# Designing a minibinder against carboxymuconolactone decarboxylase

A protein surface built from helices and loops poses a mixed chemical problem. Its nonpolar side chains offer area to bury, but any charged group or backbone atom covered along with them gives up contact with water and pays a cost unless it finds a new partner. Here the surface belongs to a carboxymuconolactone decarboxylase from Alphaproteobacteria, and the sequence shown may be one domain of the protein.

Target sequence: MSRLLDLAPDQLTAEQKNIFEQLVAGRGRILGPYRVWIHSPTIASGMEQIGTFLNKCSSLSTREVEMVIIMIALHWQGDYVKAAHVKLGKEVGLSQAVIDALLAGSEPPLTDPHEKAVHRFATAMIASRKVPDAEFAEIEKVIGRPGIAEVLVLIGYYTSVAMAMKVHEVPIPAPA

The binder is a helical miniprotein of 64 residues, which the model initially cannot place on the target with any certainty.

Starting sequence: MTEREKWMFEYVELFVKAYKKAKGRNPSIENVEEFLKNAGFLFSEEELEKLKPELLEFFKKRFL

The predicted pose of the binder on its target:
């Protein structure tokens, strides 16, 4: 049994309804953590803006975004987030070989230099939490300062998602 | 119908109302389908697939 306190539509406060409207207007992905964040409407509003940016406006491709989310899901042992984003990763063109490598925590068979830099940077931040000067310079040369900022925000955002789902004991979806 | 399943219908109504406020017109069937695809914050994929035909028919009858 999950720890989520879901709200019926007629239980939503005016502020919570405004957040729902913001989500609708944004066409952003509605993630399970809004079941948590709706209880703190100001935070939900900020998280919606970040989620919309990552989905629609990021310099990162949809392949790169889903790749990093799968890496975060593995790190946090977030089986719910993992199942959802393996499915989404396939939809945006991640090959089974790439997905298998990501789930194993090994080097995926990427060919695009931009994707390789994103993967390398995310690996460093998730695993070692240190990026040597030479590595930072190489990564910056490929993805730029915007790419660096956006990978970091993506990691933070989906770390928050994974933590929310885990602490509320959200059930794992049936295997595909 | 369970209480949670009744919530799915009420959330479709809430979506239509919010959409009309934001866009100045009712959503299309395709807009409702996209909302249902992305409603995982409240309902499992399994719950949504179970009731999707009924939710779309409800939308068509009430709002189209």
């Amino acid at each position: 049994m999950s720890r989520l306190l879901d709200l019926a539509p007629d239980q939503l406060t005016a502020e919570q309804k405004n957040i729902f409207e913001q989500l609708v207007a944004g066409r952003g992905r509605i993630l399970g953590p809004y079941r948590v964040w709706i209880h703190s409407p100001t935070i939900a509003s900020g998280m919606e803006q970040i989620g919309t940016f990552l989905n629609k406006c990021s310099s990162l491709s949809t392949r790169e975004v889903e790749m990093v989310i799968i890496m975060i899901a593995l790190h946090w042992q977030g089986d719910y987030v993992k199942a959802a984003h393996v499915k989404l990763g396939k939809e945006v063109g991640l090959s089974q070989a790439v997905i298998d490598a990501l789930l194993a925590g090994s080097e995926p068979p990427l060919t695009d230099p931009h994707e390789k830099a994103v993967h390398r940077f995310a690996t460093a931040m998730i695993a070692s939490r240190k990026v040597p000067d030479a590595e930072f310079a190489e990564i910056e040369k490929v993805i730029g300062r915007p790419g660096i900022a956006e990978v970091l925000v993506l990691i933070g955002y989906y770390t928050s998602v994974a933590m929310a789902m885990k602490v509320h004991e959200v059930p794992i979806p049936a295997p595909a | 119908m369970t209480e949670r399943e009744k919530w799915m219908f009420e959330y479709v109504e809430l979506f239509v109302k919010a959409y009309k406020k934001a866009k100045g017109r009712n959503p299309s069937i395709e807009n409702v389908e996209e909302f249902l695809k992305n409603a995982g914050f409240l309902f499992s994929e399994e719950e949504l697939e179970k009731l999707k035909p009924e939710l779309l028919e409800f939308f068509k009858k009430r709002f189209l």

All structures and outcomes here are computed, so each verdict describes the quality of a predicted interface and rests on no experiment. Each candidate is made from the template, the best design so far, and is compared with it. Its substitutions carry forward only if it becomes the new template.

## The binder's helices and adjoining loop

Candidate 1 carries L14K/F15W/L42F and is less likely to bind than the starting design, by the model. Binder helix 1 gains a charge and a larger ring, and the loop after helix 2 gains an aromatic side chain. Neither design has a reliable placement, so contacts cannot explain the difference.

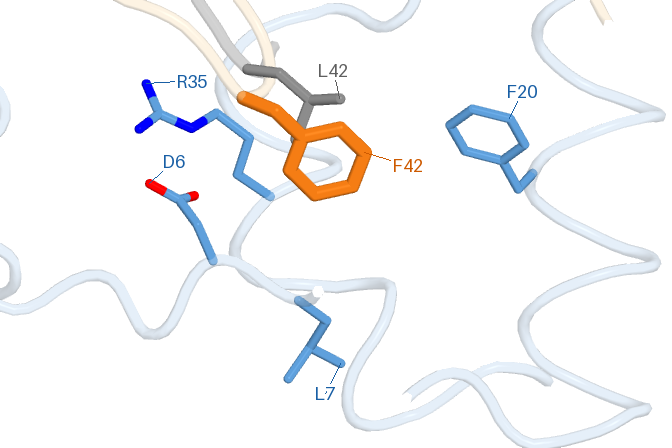
L42F is shown with the old side chain in gray, the new one in orange, and target Asp6, Leu7, Phe20 and Arg35 in blue. Here and below, any dashes link polar atoms that lie close in one sampled model; the text follows the consensus of the predictions, so the two can differ.

Candidate 2, Y11A/L42F, is also expected to hurt. It repeats the loop substitution and strips a ring and its hydroxyl from helix 1. The binder still has no clear position, and the cause remains open.

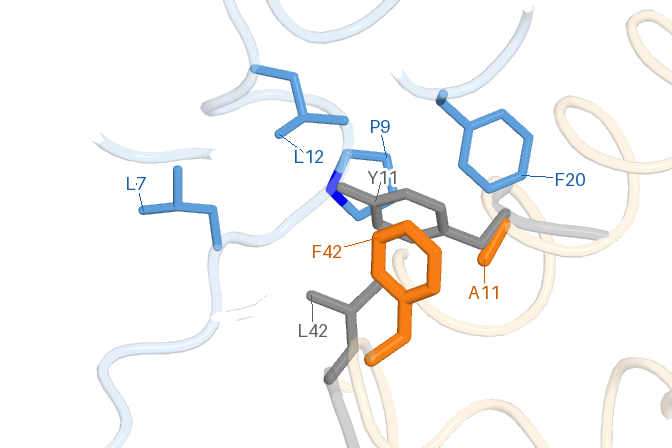
L42F and Y11A appear with target Leu7, Pro9, Leu12 and Phe20, with the old binder laid onto the new pose.

In candidate 3, L14M/F35Q/N38I lowers the predicted chance of binding. Helix 1 receives a flexible methionine, helix 2 trades a ring for an amide, and the loop trades an amide for a branched hydrocarbon. No dependable interface emerges from this reshuffling of polarity.

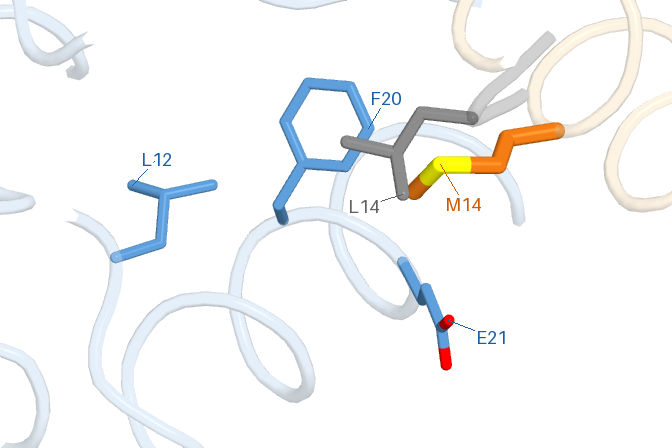
L14M is shown with target Leu12, Phe20 and Glu21.

Candidate 4 combines F15M/E45D, which the model expects to hurt. One substitution removes a ring from helix 1, and the other shortens an acidic side chain in helix 3. Again there are no trustworthy contacts to interpret.

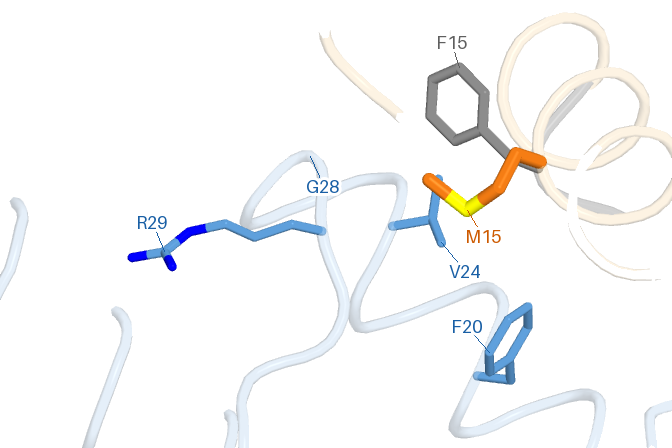
F15M is drawn with target Phe20, Val24, Gly28 and Arg29.

With A18K/N38F, candidate 5 is predicted to be less likely to bind. A long, charged side chain on helix 1 and a ring in the loop leave the docking unresolved. The starting design remains the template.

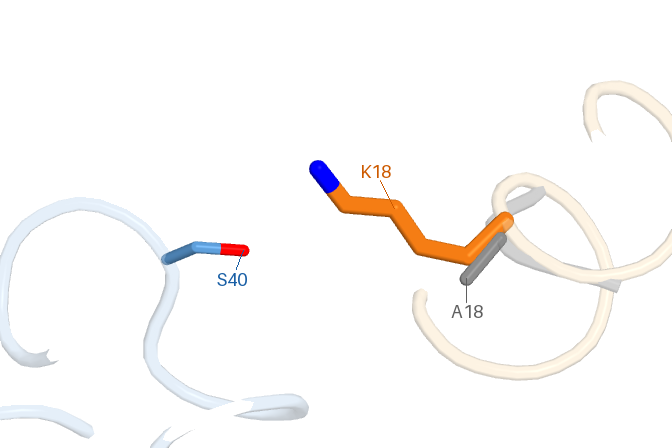
A18K appears with target Ser40, with the old binder superimposed on the new pose.

Candidate 6 introduces G40F/L42M, is expected to help, and becomes the template. The binder now takes a definite position. The backbone of its Phe40 hydrogen-bonds to target Arg35, while its Met42 grazes target Asp6, Leu7 and Arg35. Replacing glycine restricts the shapes a loop can adopt, which may favor one that docks, although the effects of the two substitutions cannot be separated.

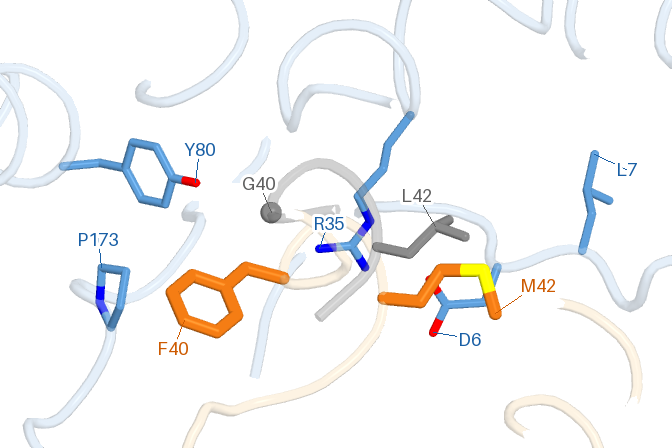
G40F and L42M are shown with target Asp6, Leu7, Arg35, Tyr80 and Pro173.

## Aromatic side chains and the target's backbone

Candidate 7, Y11L/F15W/F40L, is much less likely to bind, by the model. In the template, binder Tyr11 hydrogen-bonds to the backbone of target Leu7 and lies against target Ala8, Pro9 and Phe20, while binder Phe15 rests on target Val24. The candidate has no reliable placement at all. Leucine cannot supply the tyrosine's hydrogen bond, a plausible cause, but the bulkier tryptophan or the altered loop may contribute.

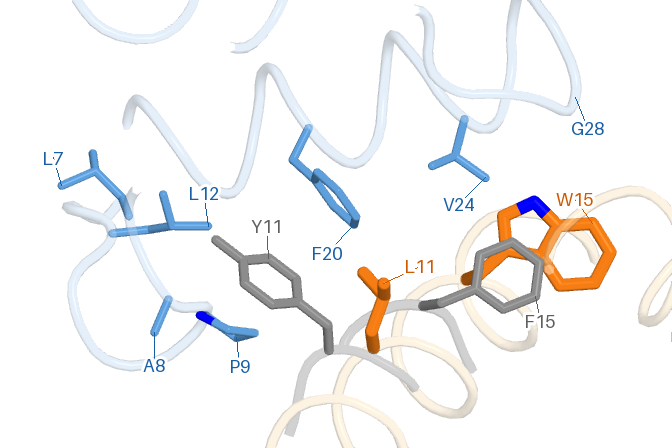
Y11L and F15W appear with target Leu7, Ala8, Pro9, Leu12, Phe20, Val24 and Gly28.

For candidate 8, K23Y/N38S raises the predicted likelihood of binding, and both substitutions enter the template. Binder Lys23 hydrogen-bonds to the backbone of target Ala25; the tyrosine keeps that bond, also bonds to the backbone of target Val24, and leans on the alanine. In the loop, binder Asn38 rests against target Arg29, whereas the serine hydrogen-bonds to the backbone of target Ile30. Binder Phe35 also reaches that isoleucine, while binder Trp7 leaves target Leu7. Both new residues carry hydroxyls, which seem well suited to this stretch of accessible backbone.

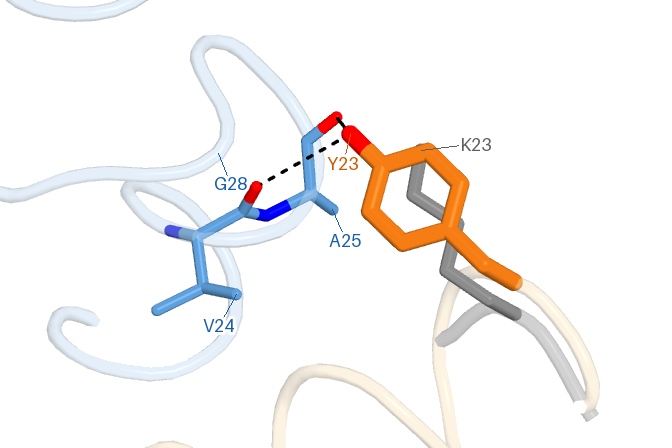
K23Y is shown with target Val24, Ala25 and Gly28.

Candidate 9 carries Y11M/Y23L/F35L, a combination expected to hurt badly. The binder's Tyr11 and Tyr23 both bond to target backbone in the template, and its Phe35 sits against target Phe20 and Ile30. With all three replaced, the model no longer settles on a complex. Hydrophobic character alone appears insufficient at one or more of these positions.

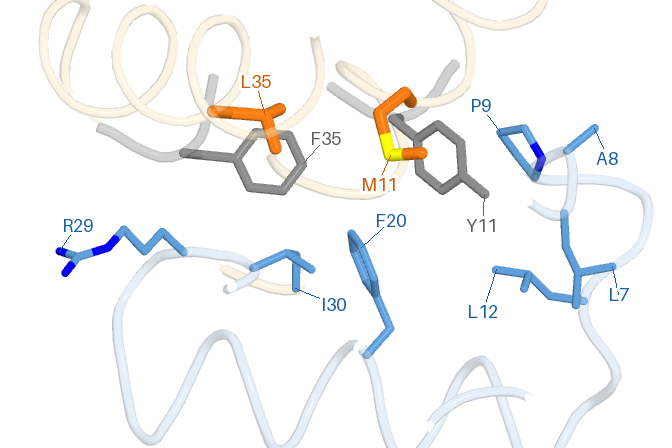
Y11M and F35L are drawn with target Leu7, Pro9, Leu12, Phe20, Arg29 and Ile30.

Candidate 10, R4K/E10Y/A39N, leaves the predicted chance of binding about the same. Lysine preserves the salt bridge from binder position 4 to target Asp6, and tyrosine meets target Pro9 as the glutamate does. Binder Asn39 brushes target Tyr80, where alanine has no lasting contact, and binder Tyr23 gains packing and a hydrogen bond with target Gly28. These additions bring no clear benefit, and the template is unchanged.

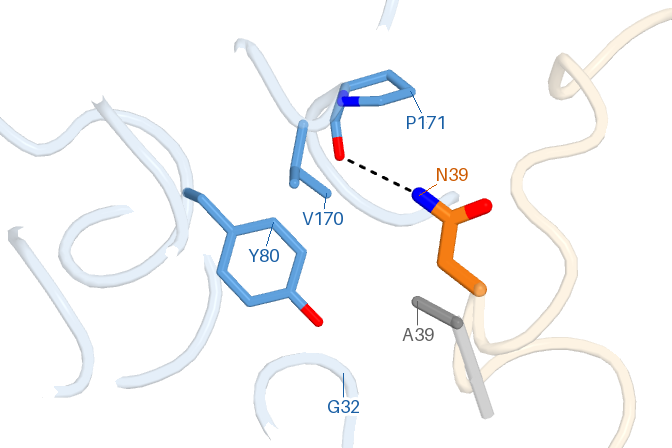
A39N appears with target Gly32, Tyr80, Val170 and Pro171.

## The loop and the middle of helix 1

Candidate 11 combines A39G/F41M/E45P and is far more likely to bind, by the model, so it becomes the template. Binder Phe41 only skims target Phe20 and Arg35, but methionine settles against target Asp6 and Leu7. Binder Gly39 lightly meets target Ile30 and Arg35, and binder Pro45 gives up the glutamate's faint contact with target Pro173 and Ala174.

The effects spread. Binder Tyr11 gains contact with target Ala8, and binder Phe15 and Tyr19 with target Gly28. Binder Trp7 and Met42 leave target Asp6, and binder Phe40 loses its bond to target Arg35. A pliable glycine and an unbranched methionine may let the loop seat itself better, though no single substitution can take the credit.

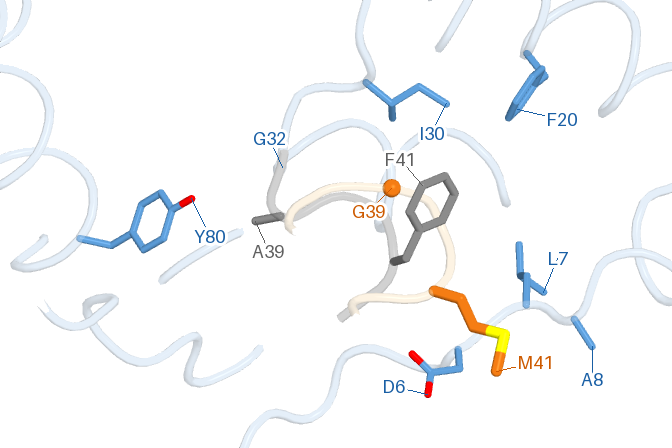
F41M and A39G are shown with target Asp6, Leu7, Ala8, Phe20, Ile30, Gly32 and Tyr80.

In candidate 12, F15V/A22L sharply reduces the modelled likelihood of binding. The template's Phe15 covers target Val24 and Gly28, and its Ala22 meets target Ala25; the candidate cannot be placed reliably. Valine may leave a gap, or leucine may crowd a spot where two helices approach alanine to alanine.

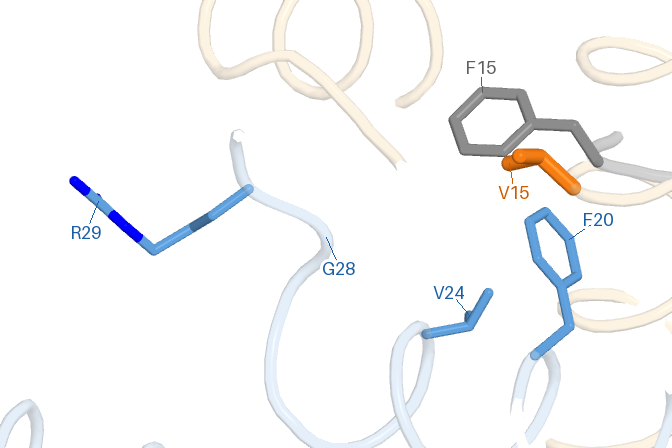
F15V is drawn with target Phe20, Val24, Gly28 and Arg29.

Candidate 13 introduces F15I/M42P, which is expected to help and is carried forward. Binder Ile15 contacts target Phe20 in place of Val24 and Gly28, and binder Phe35 now extends over target Val24, Gly28 and Arg29. Proline keeps the methionine's contact with target Arg35 and may stiffen the loop. The gain comes even though binder Tyr19 leaves target Gly28 and binder Tyr23 loses its bonds to target Val24 and Gly28. Position 15 evidently needs no ring in this setting, which casts some suspicion on A22L in the previous candidate.

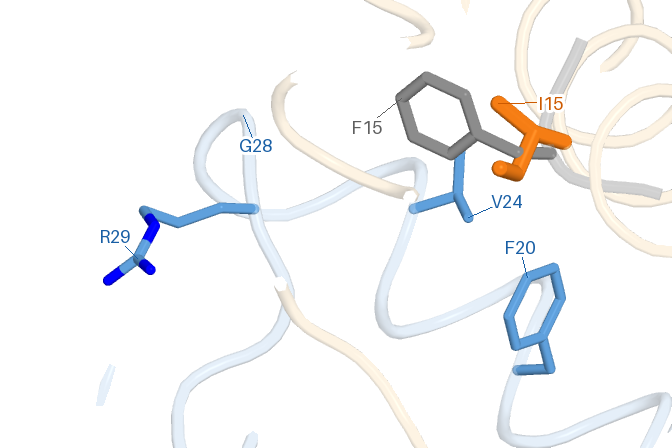
F15I is drawn with target Phe20, Val24, Gly28 and Arg29.

## The target's N-terminal loop and neighboring helices

With R4Y/Y11F, candidate 14 is predicted to be far less likely to bind. The substitutions remove the charge that pairs binder Arg4 with target Asp6 and the hydroxyl that links binder Tyr11 to the backbone of target Leu7. The docking becomes uncertain although position 11 keeps its ring, suggesting that one or both polar links help to locate helix 1.

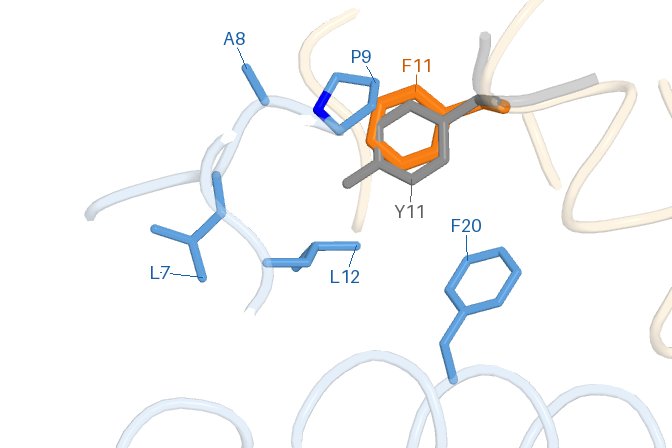
Y11F appears with target Leu7, Ala8, Pro9, Leu12 and Phe20.

Candidate 15, F40I/M41Y, is expected to hurt greatly. In the current template, binder Phe40 nestles among target Leu7, Leu12, Phe20, Leu23, Tyr34 and Ile38, and shares a backbone-to-backbone hydrogen bond with target Leu7. Isoleucine retains only target Leu12, Phe20 and Ile38 and loses the bond. Binder Tyr41 finds no steady partner, where methionine lies along target Asp6, Leu7 and Ala8. Target Ile30 also loses its packing with binder Ser38 and its backbone bond with binder Gly39. A short, branched side chain probably fills the hydrophobic pocket poorly, and the tyrosine may further unseat the loop.

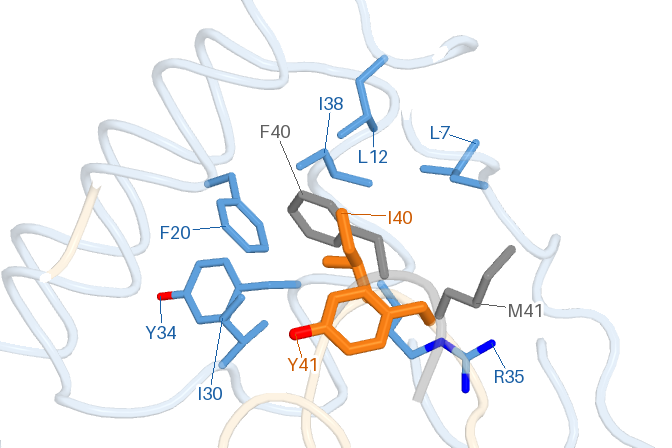
F40I and M41Y are shown with target Leu7, Leu12, Phe20, Ile30, Tyr34, Arg35 and Ile38.

Candidate 16 carries Y23K/F40M and is less likely to bind, by the model. Binder Lys23 keeps the hydrogen bond to target Ala25 but lacks the ring's packing. Binder Met40 preserves the backbone bond to target Leu7 and contacts target Tyr34, Arg35 and Ile38, yet no longer packs against the pocket's leucines or target Phe20. The salt bridge from binder Lys21 to target Glu21 also disappears. The retained hydrogen bonds may explain why this setback is milder than the preceding one.

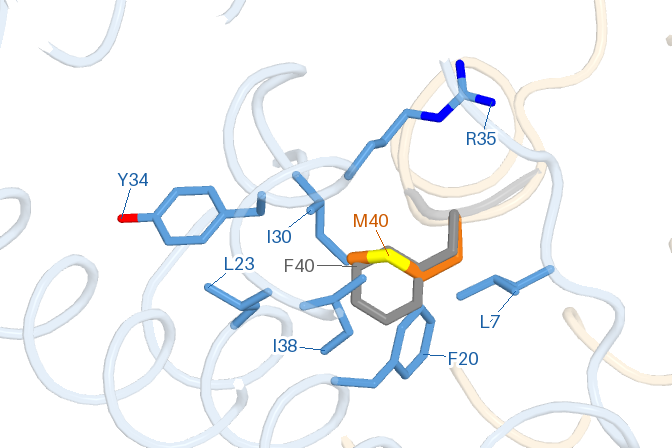
F40M appears with target Leu7, Phe20, Leu23, Ile30, Tyr34, Arg35 and Ile38.

For candidate 17, A18Q/A22M brings a steep fall in the predicted chance of binding. The template's Ala18 fits against target Glu21 and Val24, and its Ala22 against target Ala25. With longer side chains, no convincing complex forms. As in candidate 12, added bulk may hold the helices apart, although neither position is tested alone.

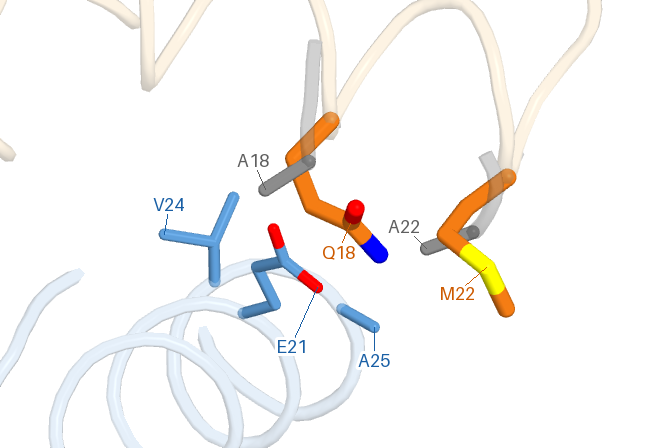
A18Q and A22M are drawn with target Glu21, Val24 and Ala25.

Candidate 18 combines W7V/K37W/S38P, which the model expects to hurt severely. Binder Trp7 spans target Ala8 and Pro9, whereas valine reaches only the alanine. Binder Trp37, replacing a lysine with no steady partner, merely grazes target Leu31. Proline lacks the serine's hydroxyl, loses target Ile30 and only brushes target Tyr80.

The binder also shifts. Its Gly39 forms a backbone bond with target Gly32, its Phe40 meets target Leu31 and its Pro42 meets target Asp6, while its Tyr11 leaves target Leu12 and its Phe35 leaves target Gly28 and Arg29. The new contacts apparently fail to repay those lost.

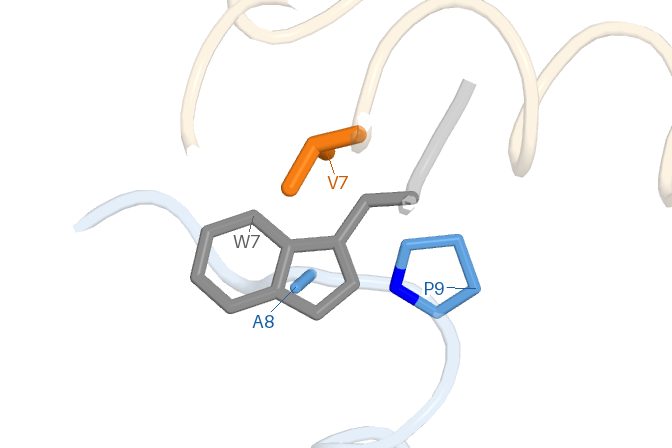
W7V is shown with target Ala8 and Pro9.

## The interface as a whole

The best design is candidate 13, which is predicted to be far more likely to bind than the starting design. It accumulates F15I/K23Y/N38S/A39G/G40F/F41M/L42P/E45P.

Final sequence: MTEREKWMFEYVELIVKAYKKAYGRNPSIENVEEFLKSGFMPFSPEELEKLKPELLEFFKKRFL

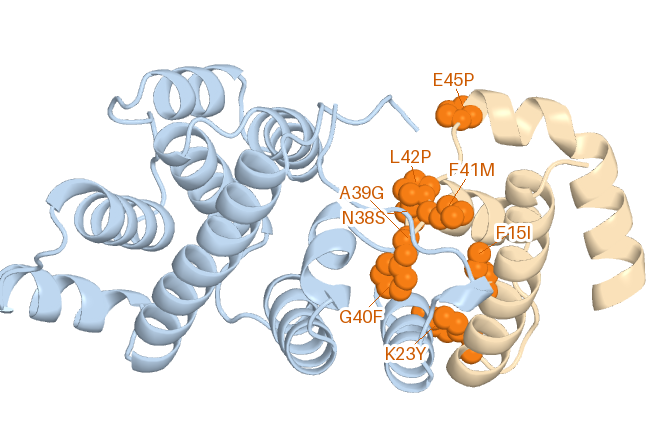
The final complex is shown with the target in pale blue, the binder in pale orange, and the side chains that differ from the start as orange spheres.

Because every candidate changes several residues, the preferences of individual positions are inferences. In the binder's loop, the predictions favor phenylalanine at 40 to fill the hydrophobic pocket around target Phe20 and Tyr34, with a flexible methionine at 41 along the target's N-terminal loop. Serine at 38 and glycine at 39 supply hydrogen bonds to the backbone of target Ile30, and proline suits 42, beside target Arg35.

On the binder's helices, the predictions favor a positive charge at 4 for target Asp6, a broad ring at 7, and tyrosines at 11 and 23 that combine packing with bonds to target backbone. Leucine at 14 and isoleucine at 15 cover target Phe20, lysine at 21 pairs with target Glu21, and phenylalanine at 35 reaches from target Val24 to Ile30. Position 10 appears tolerant, while 18 and 22 seem best left as alanine. The changes to avoid, by the model, are adding bulk where the helices meet, stripping the polar groups from 4 and 11, putting proline at 38, and exchanging the ring at 40 for an aliphatic side chain.